Q: The target is a DUF465 domain-containing protein from Oecophyllibacter saccharovorans, possibly a single domain of it: MTDEKALRHLASELSTLSKDFNHLRNKALEEHHAERTPQAGAFEVESETLDEAINQLEQIENERKAGPLSAESEKKVTLLHKLVTDMKGKLPVDRK

The starting binder is a nanobody: QVKLEESGGGSVQTGGSLRLTCAASGRTDDTTLMGWFRQAPGKEREFVSGINFITDRKGYADSVKGRFTISRDNAKNTVDLQMNSLKPEDTAIYYCAAIERASSGFPLEDFEYWGQGTQVTVSS

Computed backbone of the complex, before any changes:
Amino acid sequence: MTDEKALRHLASELSTLSKDFNHLRNKALEEHHAERTPQAGAFEVESETLDEAINQLEQIENERKAGPLSAESEKKVTLLHKLVTDMKGKLPVDRK
Amino acid sequence: QVKLEESGGGSVQTGGSLRLTCAASGRTDDTTLMGWFRQAPGKEREFVSGINFITDRKGYADSVKGRFTISRDNAKNTVDLQMNSLKPEDTAIYYCAAIERASSGFPLEDFEYWGQGTQVTVSS
């Protein structure tokens, strides 16, 4: 049973990841004088996907305020956690 | 492991309609994306349509936009492709495919699971 506190934590994680990928996109653009590269394009798509996921989570948060989540919404929460894990794995690992 | 089974293929005349269904069974909990690809004789497999289970984003190849509609039935674990205004160039084997990893867009190389395919033939 997903509660409102768990949903807010998930939203925070998604928001942080979206900002991280957007920062990586901006950094890549700076290194290439604002020229869009495949790497900057990839980071942009990841940030956009996370923003779309945040919008879906907002609908789930609203549902939870009205009562228990449906089975469908609980499945989506599970997939949103998977998205967080998968996207964290796509962040560059600091060599130092 | 997820298993995918296509149904609904067949022959129709130009301007006709078909509805393809992909039924997912087995371990479906980790599926994040499902889509339809097609392959005509002598051509490479190409993306037709897909749906992201996390974001609900639907995607369509330019050649099918406005004619094809993808939908998902969460209760039945099926994804359908409604194909209207069919043309001879839509003739192909249509494959259902799925991804378990989160992915951006609908890249062919990311799809891990494939159905056996269903033939769609559109005659003049």

Where do they meet?

A: On the target's helices. Numbering each chain sequentially, the binder's CDR2 lies against target E52, A53, Q56, K76, L79, L80 and L83, CDR1 against K82, and CDR3 against V45, K82, L83 and D86. Every structure and outcome here is computed, not measured.

Q: What does S103→V + S104→D do in the binder's CDR3?

A: S103 grazes target K90, and S104 rests against V45. The variant underperforms the starting design in silico. It has no reliable pose, so its contacts are unknown, but aspartate may be repelled by target E46.

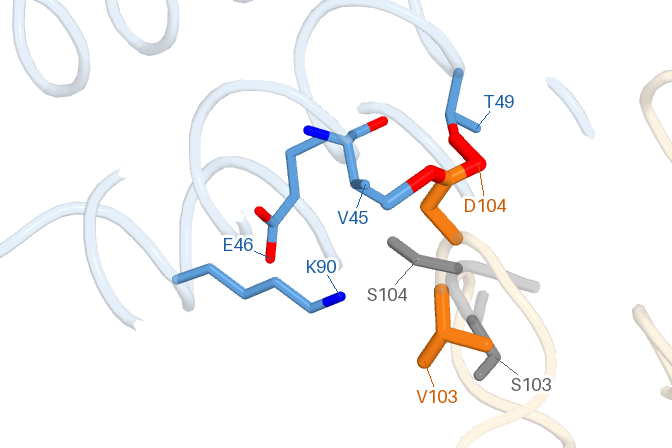
S103→V + S104→D near target V45, E46 and K90, with old side chains gray, new ones orange and target residues blue. Each close-up shows one of several predicted models, with close polar atoms joined by dashes; the text goes by what most predictions agree on, which may be fewer bonds.

Q: And F53→Y + D56→S, in CDR2?

A: F53 brushes target K76 and L79, while D56 forms a salt bridge with K76. This pair underperforms in silico, with uncertain placement. Serine lacks the charge for that bridge, a plausible cost.

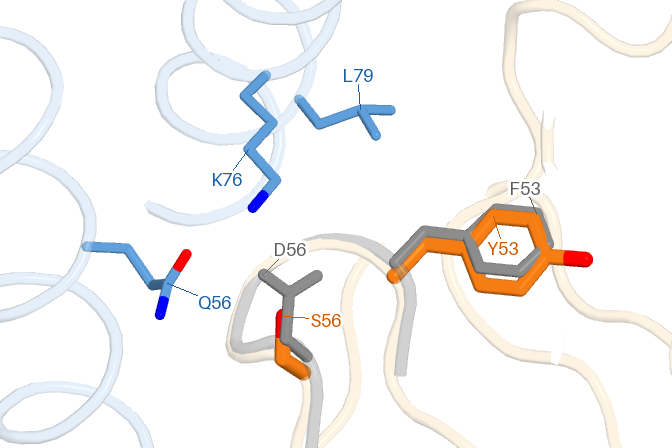
F53→Y + D56→S beside target Q56, K76 and L79.

Q: What about F53→T + S104→E?

A: These replace the ring skimming target L79 and the serine against V45. In silico, the variant underperforms. No dependable pose emerges; again, an acid may sit poorly near target E46.

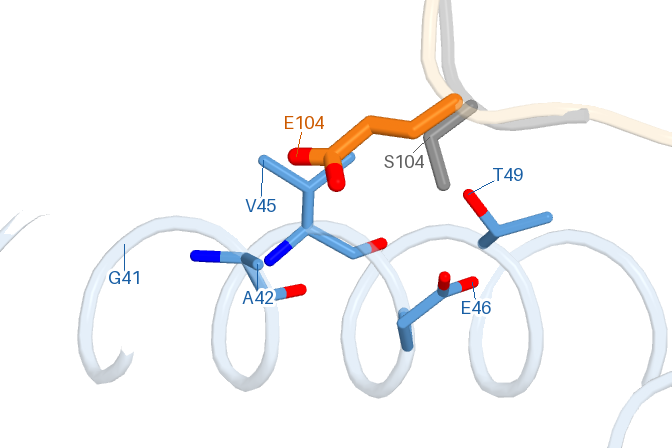
S104→E overlaid on the earlier pose, by target V45, E46 and T49.

Q: How does T55→Q + D56→Y + E100→A fare?

A: T55 lies against target E52 and A53, and D56 pairs with K76. Backbone hydrogen bonds link T55 to target Q56 and E100 to K82. The trio underperforms in silico and docks ambiguously. Backbone bonds can survive substitution, so the lost charge pair is a likelier suspect.

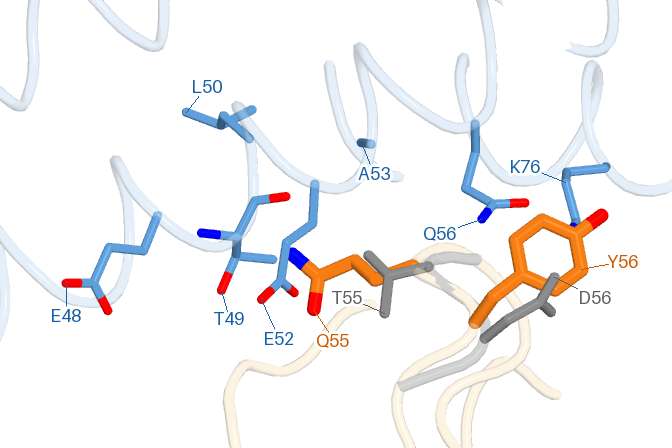
T55→Q + D56→Y overlaid on the earlier pose, near target E52, Q56 and K76.

Q: What comes of D30→T + F53→L + I54→T?

A: D30, in CDR1, grazes target L79 and K82, F53 brushes K76 and L79, and I54 nestles among L79, L80 and L83. The result underperforms in silico, its pose unresolved. Smaller, polar threonine probably covers those leucines less well.

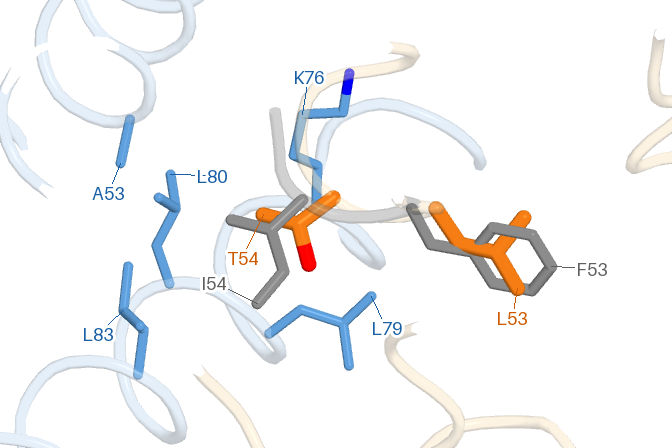
F53→L + I54→T overlaid on the earlier pose, at target L79, L80 and L83.

Q: And F53→Y + R101→Y?

A: Both are marginal contacts, F53 with target K76 and L79, R101 with K82 and D86. The two tyrosines underperform in silico. The pose is unreliable, though losing a positive charge near target D86 could matter.

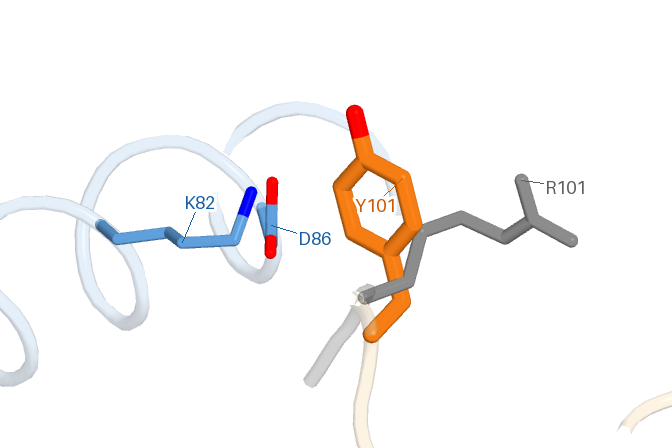
R101→Y overlaid on the earlier pose, beside target K82 and D86.

Q: What happens with D29→I + D56→N + S104→Y?

A: D29 skims target L79, D56 bridges to K76, and S104 meets V45. This combination underperforms in silico, without a settled pose. Asparagine keeps aspartate's shape but drops its charge, and tyrosine may be too bulky.

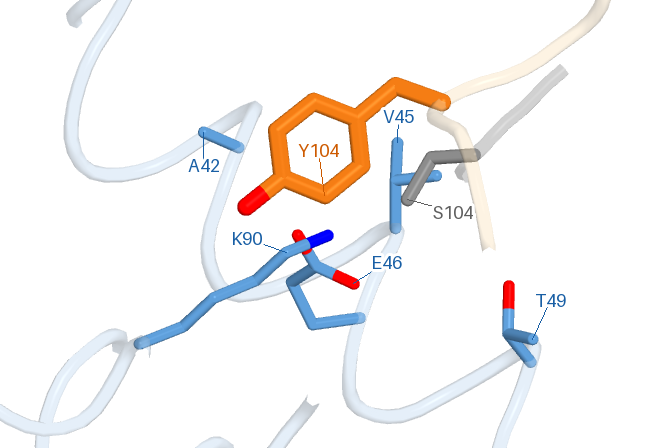
S104→Y overlaid on the earlier pose, near target V45, E46 and T49.

Q: How about D30→Y + T55→V + D56→F + S104→M?

A: D30 brushes target L79 and K82, T55 meets E52, A53 and Q56, D56 pairs with K76, and S104 touches V45. In silico the set underperforms, and its placement is doubtful. Trading polar groups for greasy ones may not suit such charged surroundings.

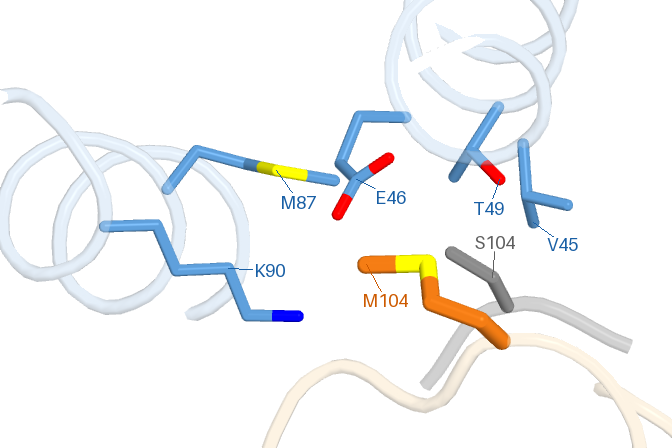
S104→M among target V45, E46, T49 and M87.

Q: What of T55→Q + R101→D + S104→Y?

A: T55 rests on target E52 and A53, R101 grazes K82 and D86, and S104 contacts V45. The variant underperforms in silico. With no trustworthy pose, crowding or repulsion from target D86 are only guesses.

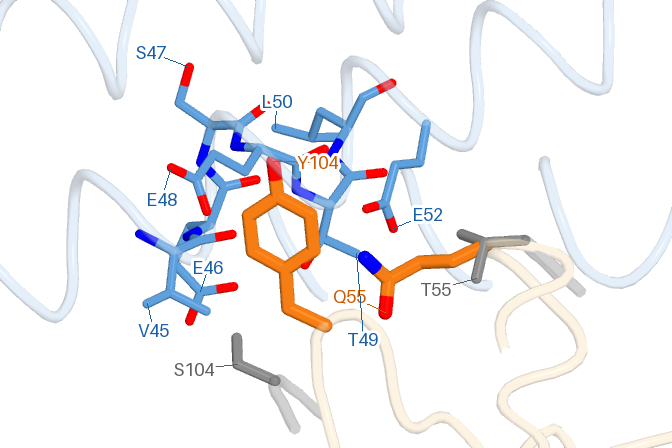
T55→Q + S104→Y overlaid on the earlier pose, along target V45, T49 and E52.

Q: And T55→K + R101→K?

A: T55 sits against target E52 and A53; R101 just reaches K82 and D86. These lysines underperform in silico, leaving the pose undetermined and the start still the running best. A long side chain may not fit at binder position 55.

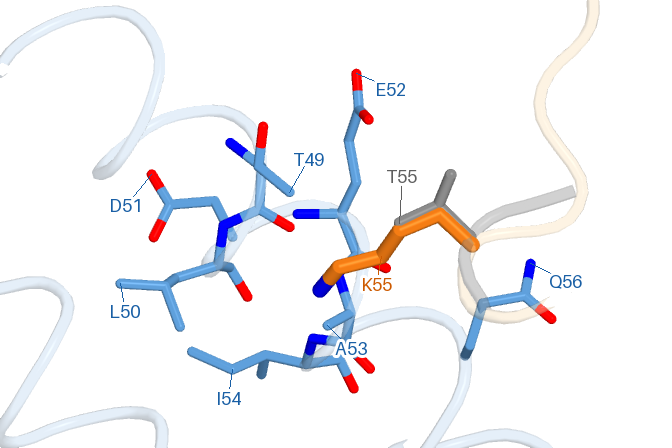
T55→K overlaid on the earlier pose, by target E52, A53 and Q56.

Q: What does L33→M + R101→K + S103→E + L108→E do?

A: L33 and L108 make no consistent target contact, R101 grazes K82 and D86, and S103 grazes K90. This variant outperforms the start by a wide margin in silico and becomes the running best. E103 forms a salt bridge with target K90, and K101 settles against D86, while M33 and E108 stay off the interface. Charge matching is a likely reason, though no mutation is isolated.

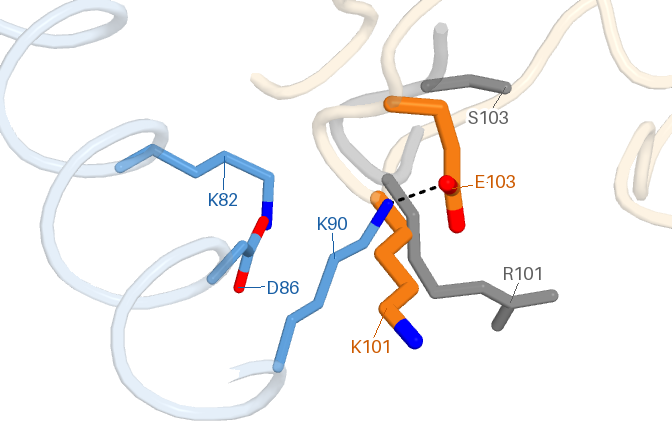
R101→K + S103→E with target K82, D86 and K90.

Q: Building on that, what about T31→W + G105→E?

A: T31 brushes target L79, and G105 brushes V45 and T49. The pair outperforms the running best in silico and takes its place. W31 still only skims L79, but E105 lies against V45, suggesting that glutamate's carbon chain supplies packing glycine cannot.

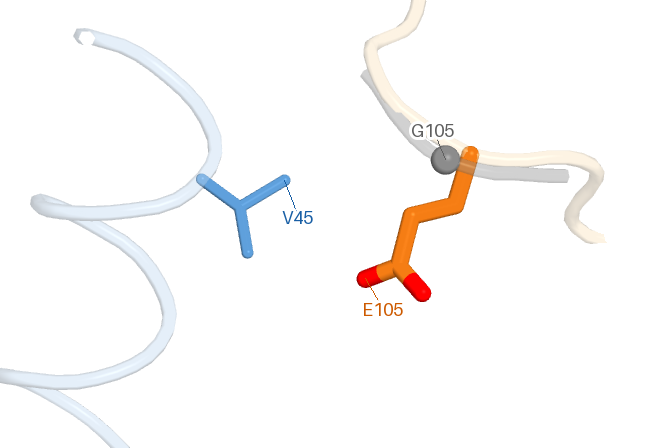
G105→E beside target V45.

Q: How does D29→Y + S104→A fare?

A: D29 grazes target K75 and L79. S104 now lies against V45, E46 and T49, hydrogen-bonding to the latter two. In silico, the variant underperforms heavily. Y29 touches the same residues as lightly, and A104 keeps the packing but loses the hydrogen bonds, which points to serine's hydroxyl as the important loss.

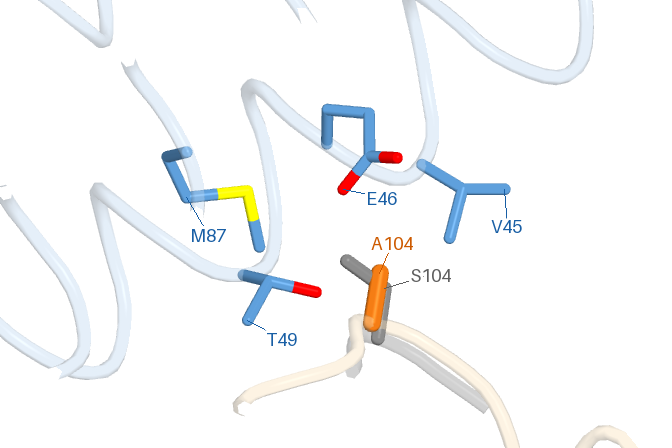
S104→A with target V45, E46 and T49.

Q: And E100→N + S104→D?

A: In the running best, E100 lightly touches target K82 and D86, and S104 bonds to E46 and T49. The pair underperforms by far in silico, with no credible pose. Aspartate would replace a hydrogen-bond donor with a negative charge beside target E46.

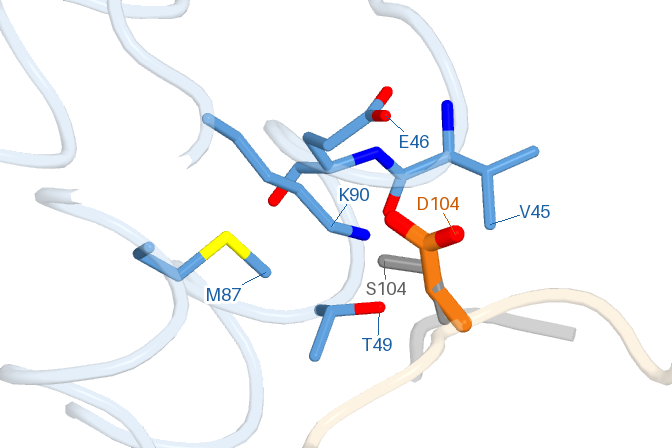
S104→D near target V45, E46 and T49.

Q: What about E103→L + S104→D?

A: E103 bridges to target K90, and S104 bonds to E46 and T49. Together the mutations underperform sharply in silico. The pose is uncertain, plausibly because two neighboring polar anchors go at once.

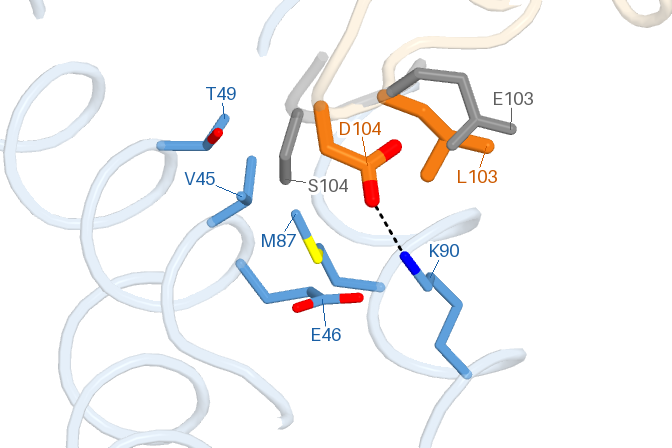
E103→L + S104→D by target E46, T49 and K90.

Q: What follows from F53→V + T55→I + K101→A?

A: F53 skims target K76 and L79, T55 meets E52, A53 and Q56, and K101 here only grazes K82 and D86. The trio greatly underperforms in silico. Without a dependable pose, the cause is unclear.

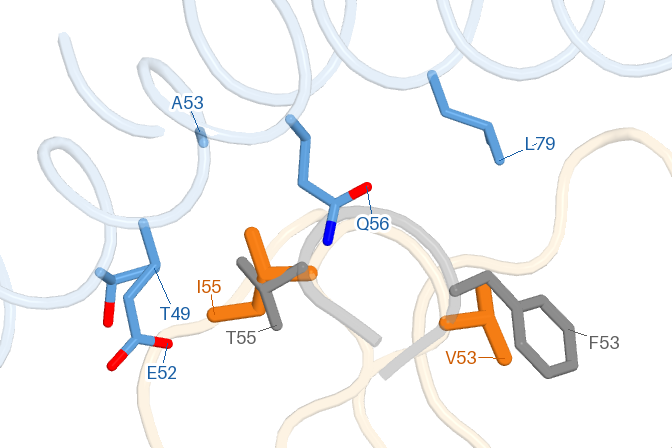
F53→V + T55→I near target E52, A53 and L79.

Q: And D29→G + I54→F?

A: D29 brushes target K75 and L79, while I54 fits among L79, L80 and L83. In silico this underperforms substantially and docks ambiguously. Phenylalanine is hydrophobic too, so the patch may be selective about shape, though glycine could also loosen CDR1.

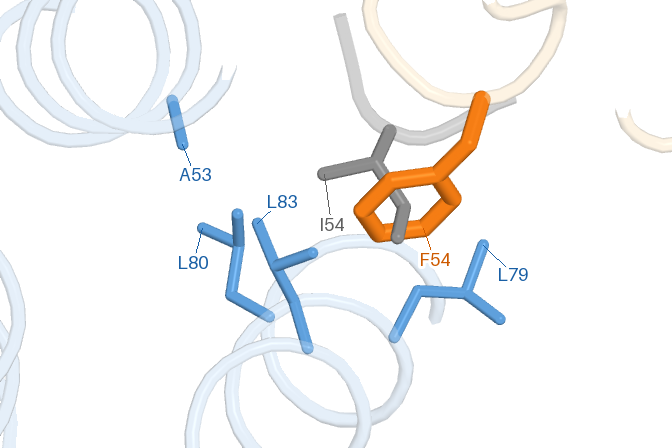
I54→F against target L79, L80 and L83.

Q: How about D29→W + D30→Y + R57→Y?

A: The aspartates graze target K75, L79 and K82. R57, in CDR2, hydrogen-bonds to T49 and forms a salt bridge with E52. The aromatic set underperforms by a large margin in silico, its placement unresolved. Tyrosine cannot keep that bridge, a likely cost.

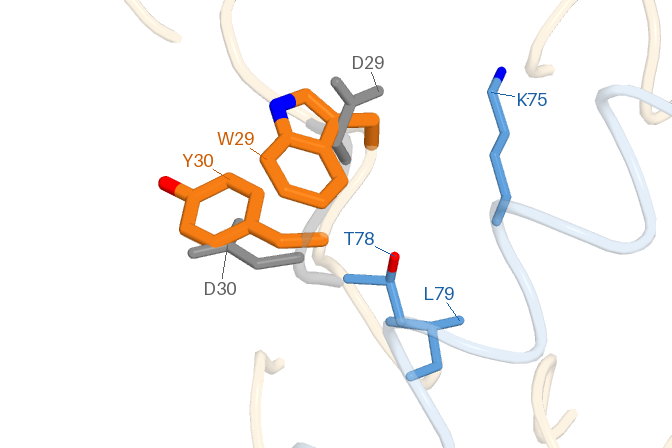
D29→W + D30→Y overlaid on the earlier pose, near target K75, T78 and L79.

Q: What does W31→T + I99→L + P107→L do?

A: W31 skims target L79; I99 and P107, in CDR3, have no lasting target contact. The variant outperforms the running best in silico and replaces it. The restored T31 still skims L79, neither leucine engages the target, and binder E103 now lies near like-charged target E46. These contacts do not explain the gain.

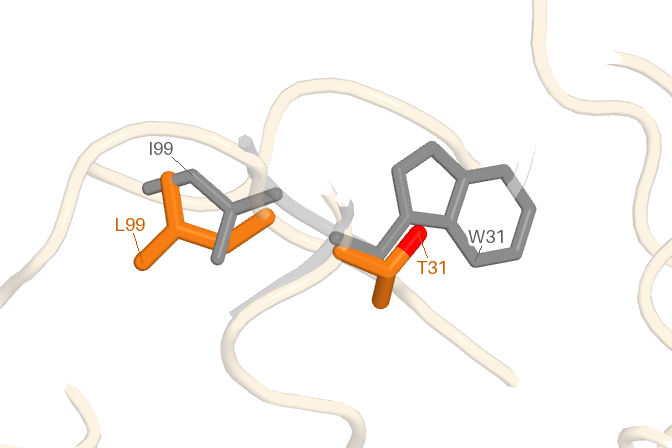
W31→T + I99→L, with no target residue close enough to draw.

Q: Which design is best overall?

A: That last one, which far outperforms the start in silico and has a confidently predicted interface. It carries L33→M + I99→L + R101→K + S103→E + G105→E + P107→L + L108→E.

Its sequence is: QVKLEESGGGSVQTGGSLRLTCAASGRTDDTTMMGWFRQAPGKEREFVSGINFITDRKGYADSVKGRFTISRDNAKNTVDLQMNSLKPEDTAIYYCAALEKAESEFLEEDFEYWGQGTQVTVSS

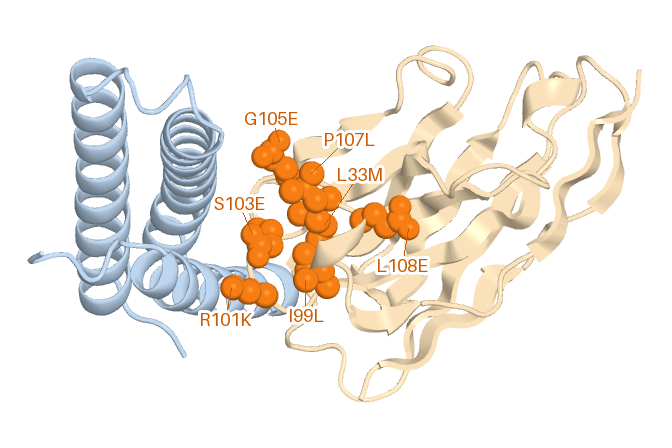
The final complex, target pale blue and binder pale orange, with side chains that differ from the start as orange spheres.

Q: What does this target want from a binder?

A: The predictions favor a hydrophobic contact flanked by matched charges. Binder I54 supplies a branched aliphatic side chain for target L79, L80 and L83. Acidic binder D56 and E103 pair with target K76 and K90, and basic R57 with target E52. Binder S104 offers a small hydroxyl-bearing side chain to target E46 and T49, while E105 covers V45.

Compact binder T55 and A102 fit against target A53 and L83, adding backbone hydrogen bonds to Q56 and D86. Binder T32 and E100 meet target K82, and framework N74 hydrogen-bonds to target E72.

The predictions disfavor replacing S104, especially with acids near target E46, removing those salt bridges, or swapping F53, I54 or T55. Mutations always come in groups here, so each single-position preference remains an inference.